# Side-chain changes in a nanobody designed against a YdhG-like protein

The target is a YdhG-like domain-containing protein from Corynebacterium flavescens.

Target sequence: MSTVDSYLEKFPEAHAARLSELRALIREELPKAQEEIKWSSPAYSTETILVTFAGFKKHFNVYFTPSTMQACAELLAEYKTGKSALSLDYDKPLPRALLTKLLAFRRAEYERDDIGWM

Starting nanobody, numbered sequentially along the chain: QVQLQESGGGLVQPGGSLRLSCAASGFTVSLAVMGWFRQAPGKEREFVAASSLMLEKTNYADSVKGRFTISTDNAKNTVYLQMNSLNSGDTAVYYCAAATKNLRISTDPSAYEYWGQGTQVTVSS

In silico complex, binder last:
């Protein structure tokens, strides 16, 4: 059985704590989304995936649609990003204001414009 | 259905004030760039002011800086334009506009997907 709880158990205590902060923020901001494991990563969905994240050895990624990343590019200017990925350090405080804004935008783009996952 | 409806226009004497309102539905104003444009007879629609709450930024046309203030009431999903020290050059139809796909403020009308019907502001002696 793959759950986000069991996913987090495979990380060092400090990294699991940071990822748990991210999990809590996502659930707070996306209260209607179903939490599950998809493609070995935590995923949050309504009728479509809204956001996923993945932990790595030295950093973690939060994944959004390319359209959300592009629309919010100015907010992301000081962060390491890819086409659909925001890369964050475990050792730095979770950027809650940034993530709250990205999550709100991603949810709204689906609800307003029916933009699905990737 | 996205809709924008302006109100608050009217006739005012030079030096007077007006407050325009733009009620929005079908999207959340705090997740968009909200702008005001104006058009005088025989002229192109010109940028007046815009706000991106997500970026915590505002921008004003040089001709209105210090006299006009854009603001937002999120509970009412409404954007305002406070216009002070009005002069005859401010006479125009004022339009509310919204851009929902890019948070960077633009002064180009083509960057805005949604438009209201307009409200007339007339400044006369």
């Amino acid at each position: 059985m793959s759950t986000v709880d069991s996913y987090l158990e495979k990380f060092p205590e400090a990294h699991a704590a940071r990822l748990s902060e991210l999990r809590a923020l996502i659930r707070e901001e996306l209260p209607k989304a179903q939490e599950e494991i998809k493609w070995s990563s935590p995923a949050y969905s309504t009728e479509t995936i809204l956001v996923t994240f993945a932990g790595f050895k030295k950093h973690f990624n939060v994944y959004f649609t390319p359209s959300t990343m592009q629309a919010c590019a100015e907010l992301l200017a000081e962060y390491k990003t890819g086409k659909s990925a925001l890369s964050l350090d475990y050792d730095k405080p979770l950027p809650r204001a940034l993530l709250t804004k990205l999550l709100a935008f991603r949810r709204a783009e689906y609800e307003r414009d029916d933009i699905g996952w990737m | 259905q996205v809709q924008l409806q302006e109100s608050g226009g009217g006739l005012v004497q030079p030096g007077g004030s007006l407050r325009l309102s733009c009620a929005a539905s079908g999207f959340t104003v705090s997740l968009a760039v909200m702008g005001w444009f104006r058009q005088a007879p025989g002229k192109e629609r010109e940028f007046v002011a815009a706000s991106s709450l997500m970026l915590e930024k505002t921008n004003y046309a040089d001709s209105v800086k210090g006299r006009f203030t854009i603001s937002t009431d999120n509970a009412k999903n409404t954007v305002y334009l406070q216009m002070n020290s009005l002069n005859s050059g401010d006479t125009a139809v004022y339009y509310c506009a919204a851009a929902t796909k890019n948070l960077r403020i633009s002064t180009d009308p083509s960057a805005y997907e949604y438009w209201g019907q307009g409200t007339q502001v007339t400044v006369s002696s």

All structures and binding effects described here are computed predictions rather than measurements.

1. p.Arg104Asn in CDR3 is predicted to be damaging, so the starting design remains the current lead. Both side chains only graze target Glu74, and the nanobody's Phe27 gains contact with target Arg112. Losing a positive charge near Glu74 may matter, but the contacts offer no clear explanation.

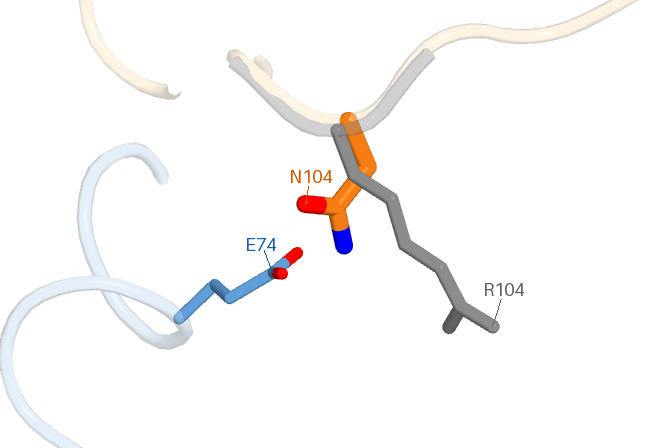
p.Arg104Asn beside target Glu74, with the old side chain gray, the new one orange and target residues blue. These views use one predicted model apiece and draw its polar contacts as dashes; a bond that most other predictions lack is treated as absent in the text.

2. With p.Thr28Glu in CDR1, predicted affinity increases, and the variant becomes the current lead. Threonine has no lasting contact with the target, whereas the longer, negatively charged glutamate forms a salt bridge with target Arg107. That new pairing is the likely source of the gain.

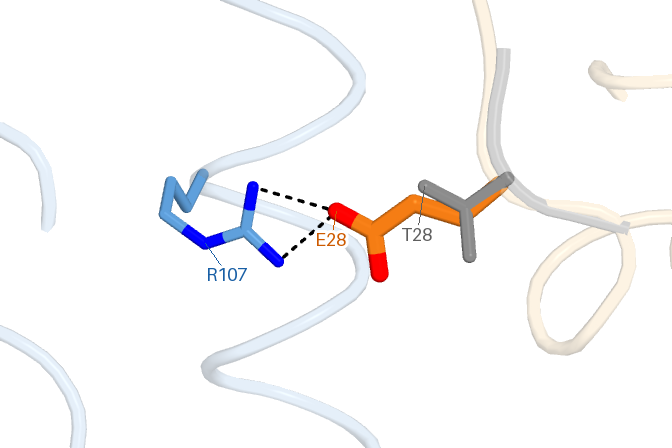
p.Thr28Glu with target Arg107.

3. p.Glu28Ser lowers predicted affinity, and Glu28 stays. Serine is short and neutral, so the salt bridge to target Arg107 disappears with nothing to replace it. As with threonine, a small hydroxyl side chain seems to offer little here.

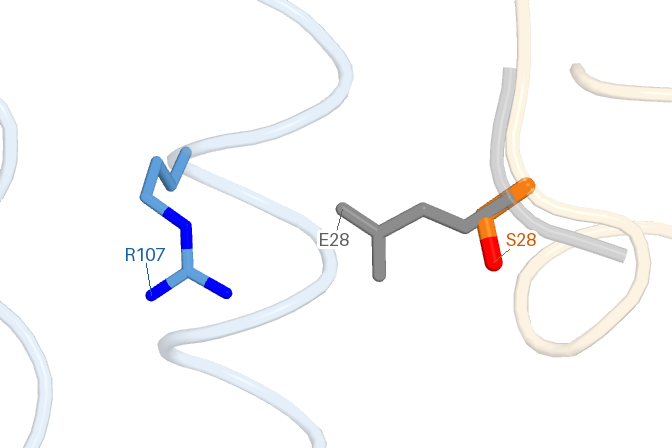
p.Glu28Ser with target Arg107.

4. p.Leu103Ile in CDR3 is predicted to be advantageous and joins the current lead. Leucine rests against target Cys72 and Phe105 and makes a backbone-to-backbone hydrogen bond with target Ala71. Isoleucine loses that bond but keeps both side-chain contacts and adds target Leu75. Branching closer to the backbone may suit this hydrophobic patch better.

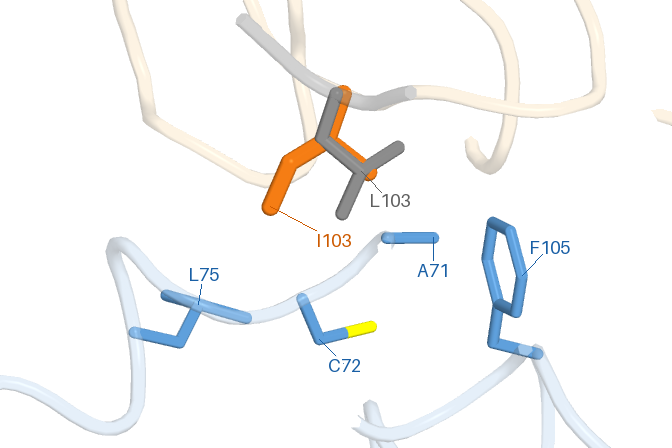
p.Leu103Ile among target Ala71, Cys72, Leu75 and Phe105.

5. p.Thr100Val in CDR3 is predicted to be tolerated, with essentially no change, and the current lead keeps threonine. Valine has nearly the same shape but no hydroxyl. It gives up one hydrogen bond to target Arg112 while preserving the backbone hydrogen bond and the packing, which suggests that the hydroxyl contributes little.

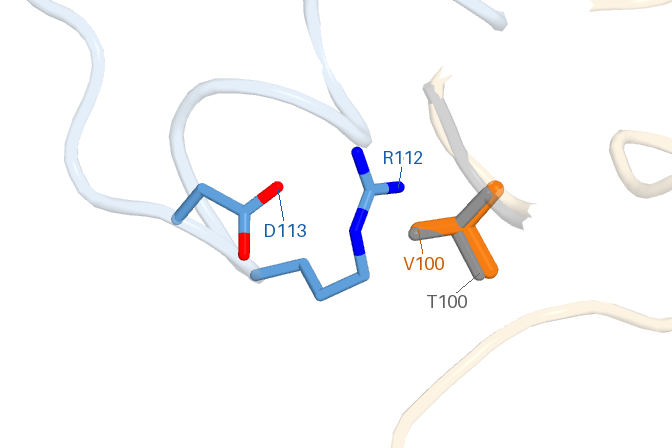
p.Thr100Val near target Arg112 and Asp113.

6. Predicted affinity decreases with p.Leu31Pro in CDR1, so Leu31 is retained. Leucine lies against target Ala104, and proline extends that contact to target Phe105 and Ala108. Elsewhere, the nanobody's Phe27 meets target Arg112, and its Glu28 comes near the similarly charged target Glu111. Proline's rigid ring may distort the loop enough to outweigh the added contacts.

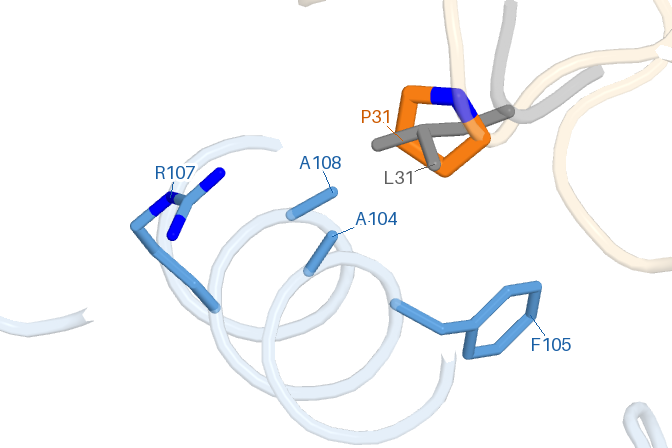
p.Leu31Pro with target Ala104, Phe105, Arg107 and Ala108.

7. p.Leu55Phe in CDR2 is predicted to be damaging and is not carried forward. Phenylalanine touches target Glu74 and Leu75 just as leucine does, but the nanobody's Ile103 loses its hold on target Cys72 and Leu75. The larger ring may crowd a surface that the two loops share.

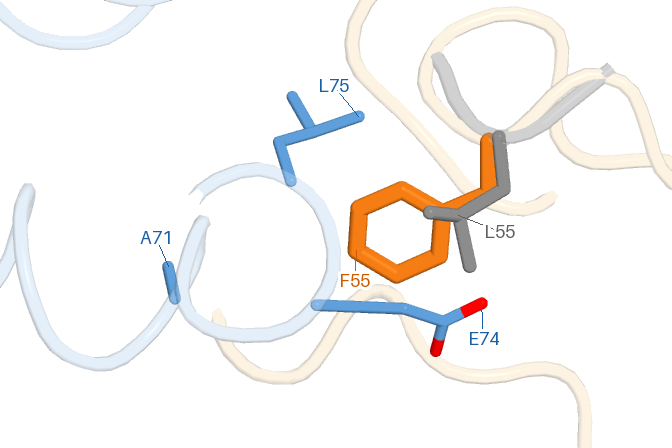
p.Leu55Phe with target Ala71, Glu74 and Leu75.

8. For p.Leu31Phe, predicted affinity decreases sharply, leaving the current lead unchanged. The ring keeps leucine's contact with target Ala104 and adds target Ala108, so lost contacts cannot explain the drop. A bulky, rigid group may fit poorly against this stretch of helix.

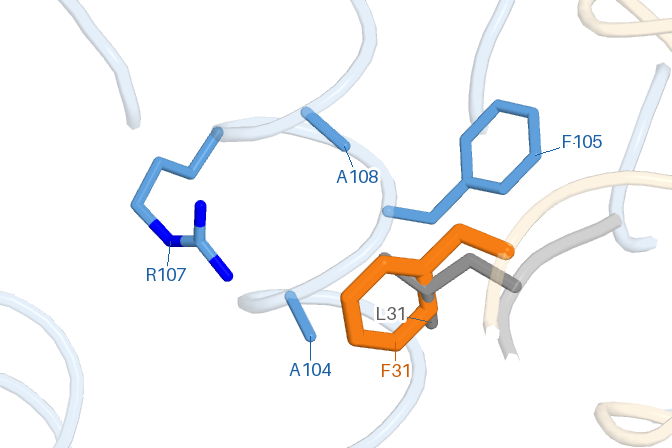
p.Leu31Phe with target Ala104, Phe105, Arg107 and Ala108.

9. p.Val33Ile in CDR1 increases predicted affinity, making this variant the current lead. Neither side chain holds a contact with the target, but other nanobody residues shift. Ile103 recovers the backbone hydrogen bond to target Ala71 while leaving target Cys72 and Leu75. Thr100 loses a hydrogen bond to target Arg112, and Glu28 approaches target Glu111. This mixed exchange does not clearly explain the gain, although the extra carbon may help support the loops.

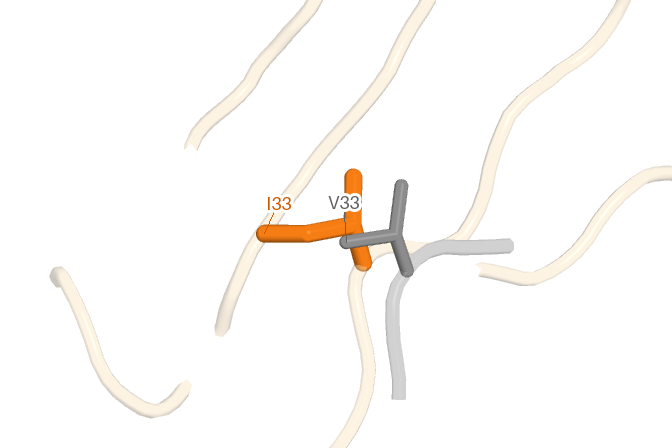
p.Val33Ile, with no target residue close enough to be drawn.

10. p.Asn102Asp in CDR3 is predicted to be damaging, and asparagine stays. Either residue only brushes target Ala71. The nanobody's Ile103 trades its backbone bond to Ala71 for contact with target Cys72 and Leu75, and Thr100 regains a hydrogen bond to target Arg112. A negative charge with no partner may be costly here, or it may unsettle the loop.

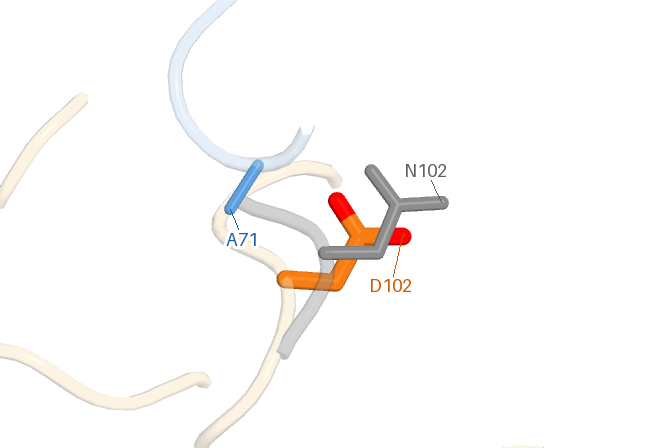
p.Asn102Asp beside target Ala71.

11. A large decrease in predicted affinity follows p.Leu55Tyr, so the current lead keeps Leu55. Tyrosine still touches target Glu74 but loses target Leu75. The nanobody also loses the salt bridge from Lys57 to Glu74 and Ile103's backbone bond to target Ala71. New contacts from its Thr100, Ile103 and Arg104 to target Arg112, Leu75 and Glu74, respectively, do not compensate. The bulky, polar-tipped ring probably displaces its neighbors.

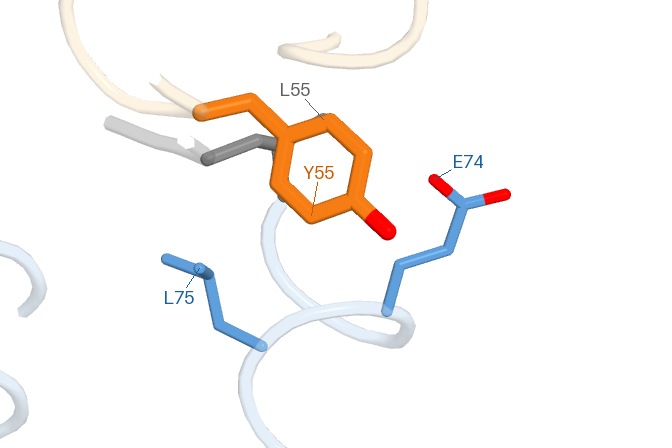
p.Leu55Tyr with target Glu74 and Leu75.

12. p.Lys57Gly in CDR2 is predicted to be severely damaging and is set aside. Lysine forms a salt bridge with target Glu74, which glycine cannot do, and glycine may also loosen the loop. The variant cannot be placed reliably on the target, so its contacts are unknown and the explanation is tentative.

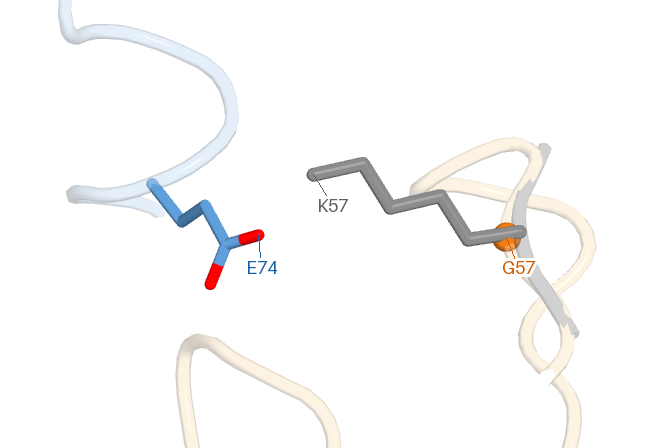
p.Lys57Gly near target Glu74, with the variant laid onto the earlier design's pose.

13. With p.Glu28Trp, predicted affinity decreases, and the current lead stands. Tryptophan removes the like-charge encounter with target Glu111, but it also gives up the salt bridge to target Arg107 and finds no lasting contact of its own. The salt bridge appears to be worth more than any repulsion costs.

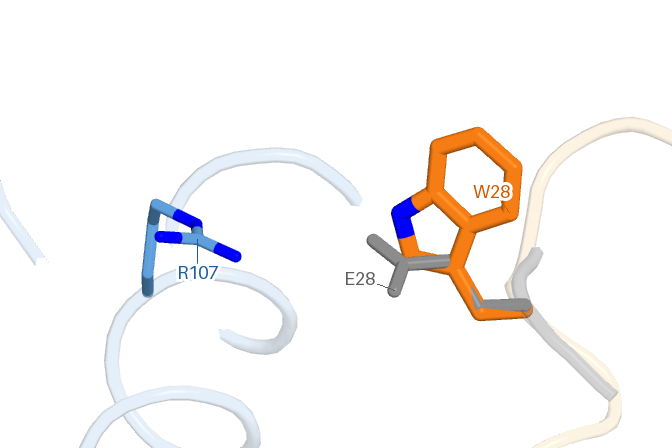
p.Glu28Trp with target Arg107.

14. p.Lys101His in the nanobody's CDR3 is predicted to be damaging, so lysine remains. Lysine only skims target Ala71, Arg112 and Asp113, while histidine sits against Asp113 and hydrogen-bonds to it. The nanobody's Thr100 and Ile103 rearrange as in variant 10, including loss of the backbone bond to Ala71. That shift, or the reduced positive charge near Asp113, may outweigh the new bond.

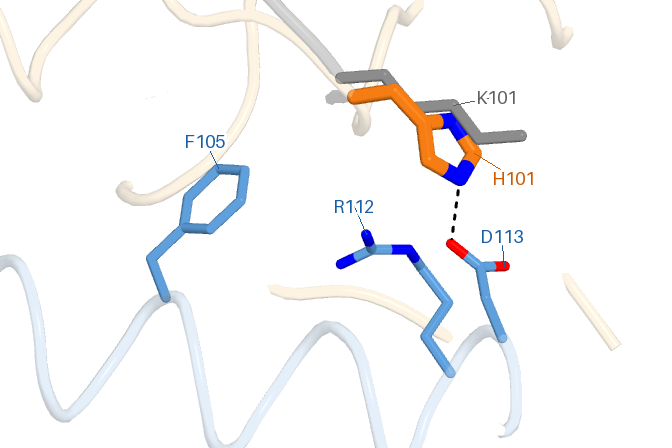
p.Lys101His with target Phe105, Arg112 and Asp113.

15. Predicted affinity decreases steeply with p.Thr100Asn, which is not kept. Asparagine preserves the packing against target Arg112 and adds a backbone hydrogen bond to it, while the nanobody's Ile103 again exchanges its bond to target Ala71 for contact with target Cys72 and Leu75. These contacts hardly account for so large a drop. Since valine is tolerated in an earlier lead, the position may need the beta-branched shape that valine and threonine share.

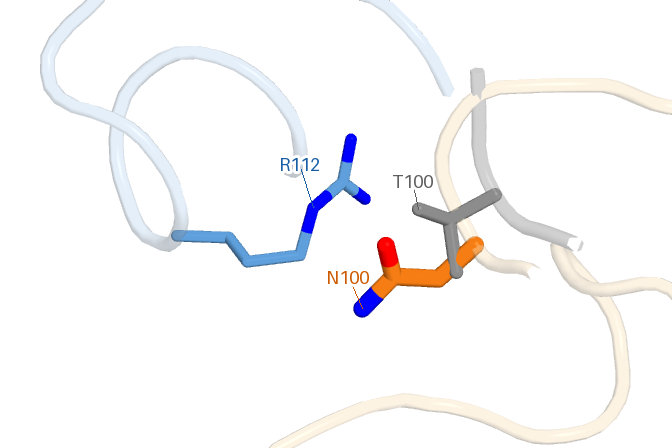
p.Thr100Asn with target Arg112.

16. p.Leu55Asn is predicted to be damaging, and leucine stays in place. Asparagine replaces the packing against target Glu74 and Leu75 with a hydrogen bond to Glu74. The nanobody's Ile103 reaches Leu75 but loses its bond to target Ala71, and Thr100 regains a hydrogen bond to target Arg112. Together with the two aromatic variants, this suggests a preference for a medium-sized aliphatic side chain.

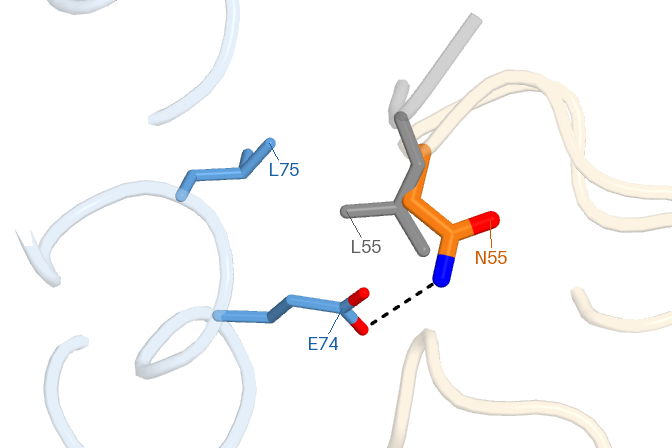
p.Leu55Asn with target Glu74 and Leu75.

The best design overall is variant 9, carrying p.Thr28Glu + p.Val33Ile + p.Leu103Ile. Its predicted affinity is far higher than that of the starting design, and its interface is modelled with confidence.

Final nanobody: QVQLQESGGGLVQPGGSLRLSCAASGFEVSLAIMGWFRQAPGKEREFVAASSLMLEKTNYADSVKGRFTISTDNAKNTVYLQMNSLNSGDTAVYYCAAATKNIRISTDPSAYEYWGQGTQVTVSS

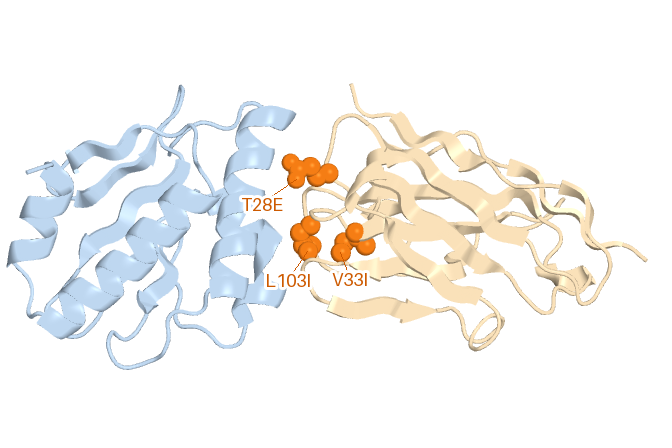
The final complex, with the target pale blue, the nanobody pale orange and side chains that differ from the start as orange spheres.

On this helical face of the target, the predictions favor complementary charges alongside compact hydrophobic side chains. The nanobody's Glu28 pairs with target Arg107 and its Lys57 with target Glu74. Nanobody Glu56 forms a salt bridge with target Lys101, while Met54 makes a backbone hydrogen bond to that lysine and rests against it and target Phe105, though neither nanobody position is varied here.

For packing, the predictions favor leucine at nanobody position 31 against target Ala104, leucine at 55 against target Glu74 and Leu75, and isoleucine at 103 against target Ala71 and Phe105. Position 100 appears to need a small beta-branched residue beside target Arg112, and isoleucine at 33 seems to help indirectly.

They disfavor aromatic rings at nanobody positions 28, 31 and 55, proline at 31, asparagine at 55 or 100, and removing the charge at 28 or 57. The nanobody's Lys101, Asn102 and Arg104 also outperform the one alternative tried at each, despite their faint contacts. An added contact or hydrogen bond is not enough by itself to raise predicted affinity, and seems to help only when the surrounding loops still fit.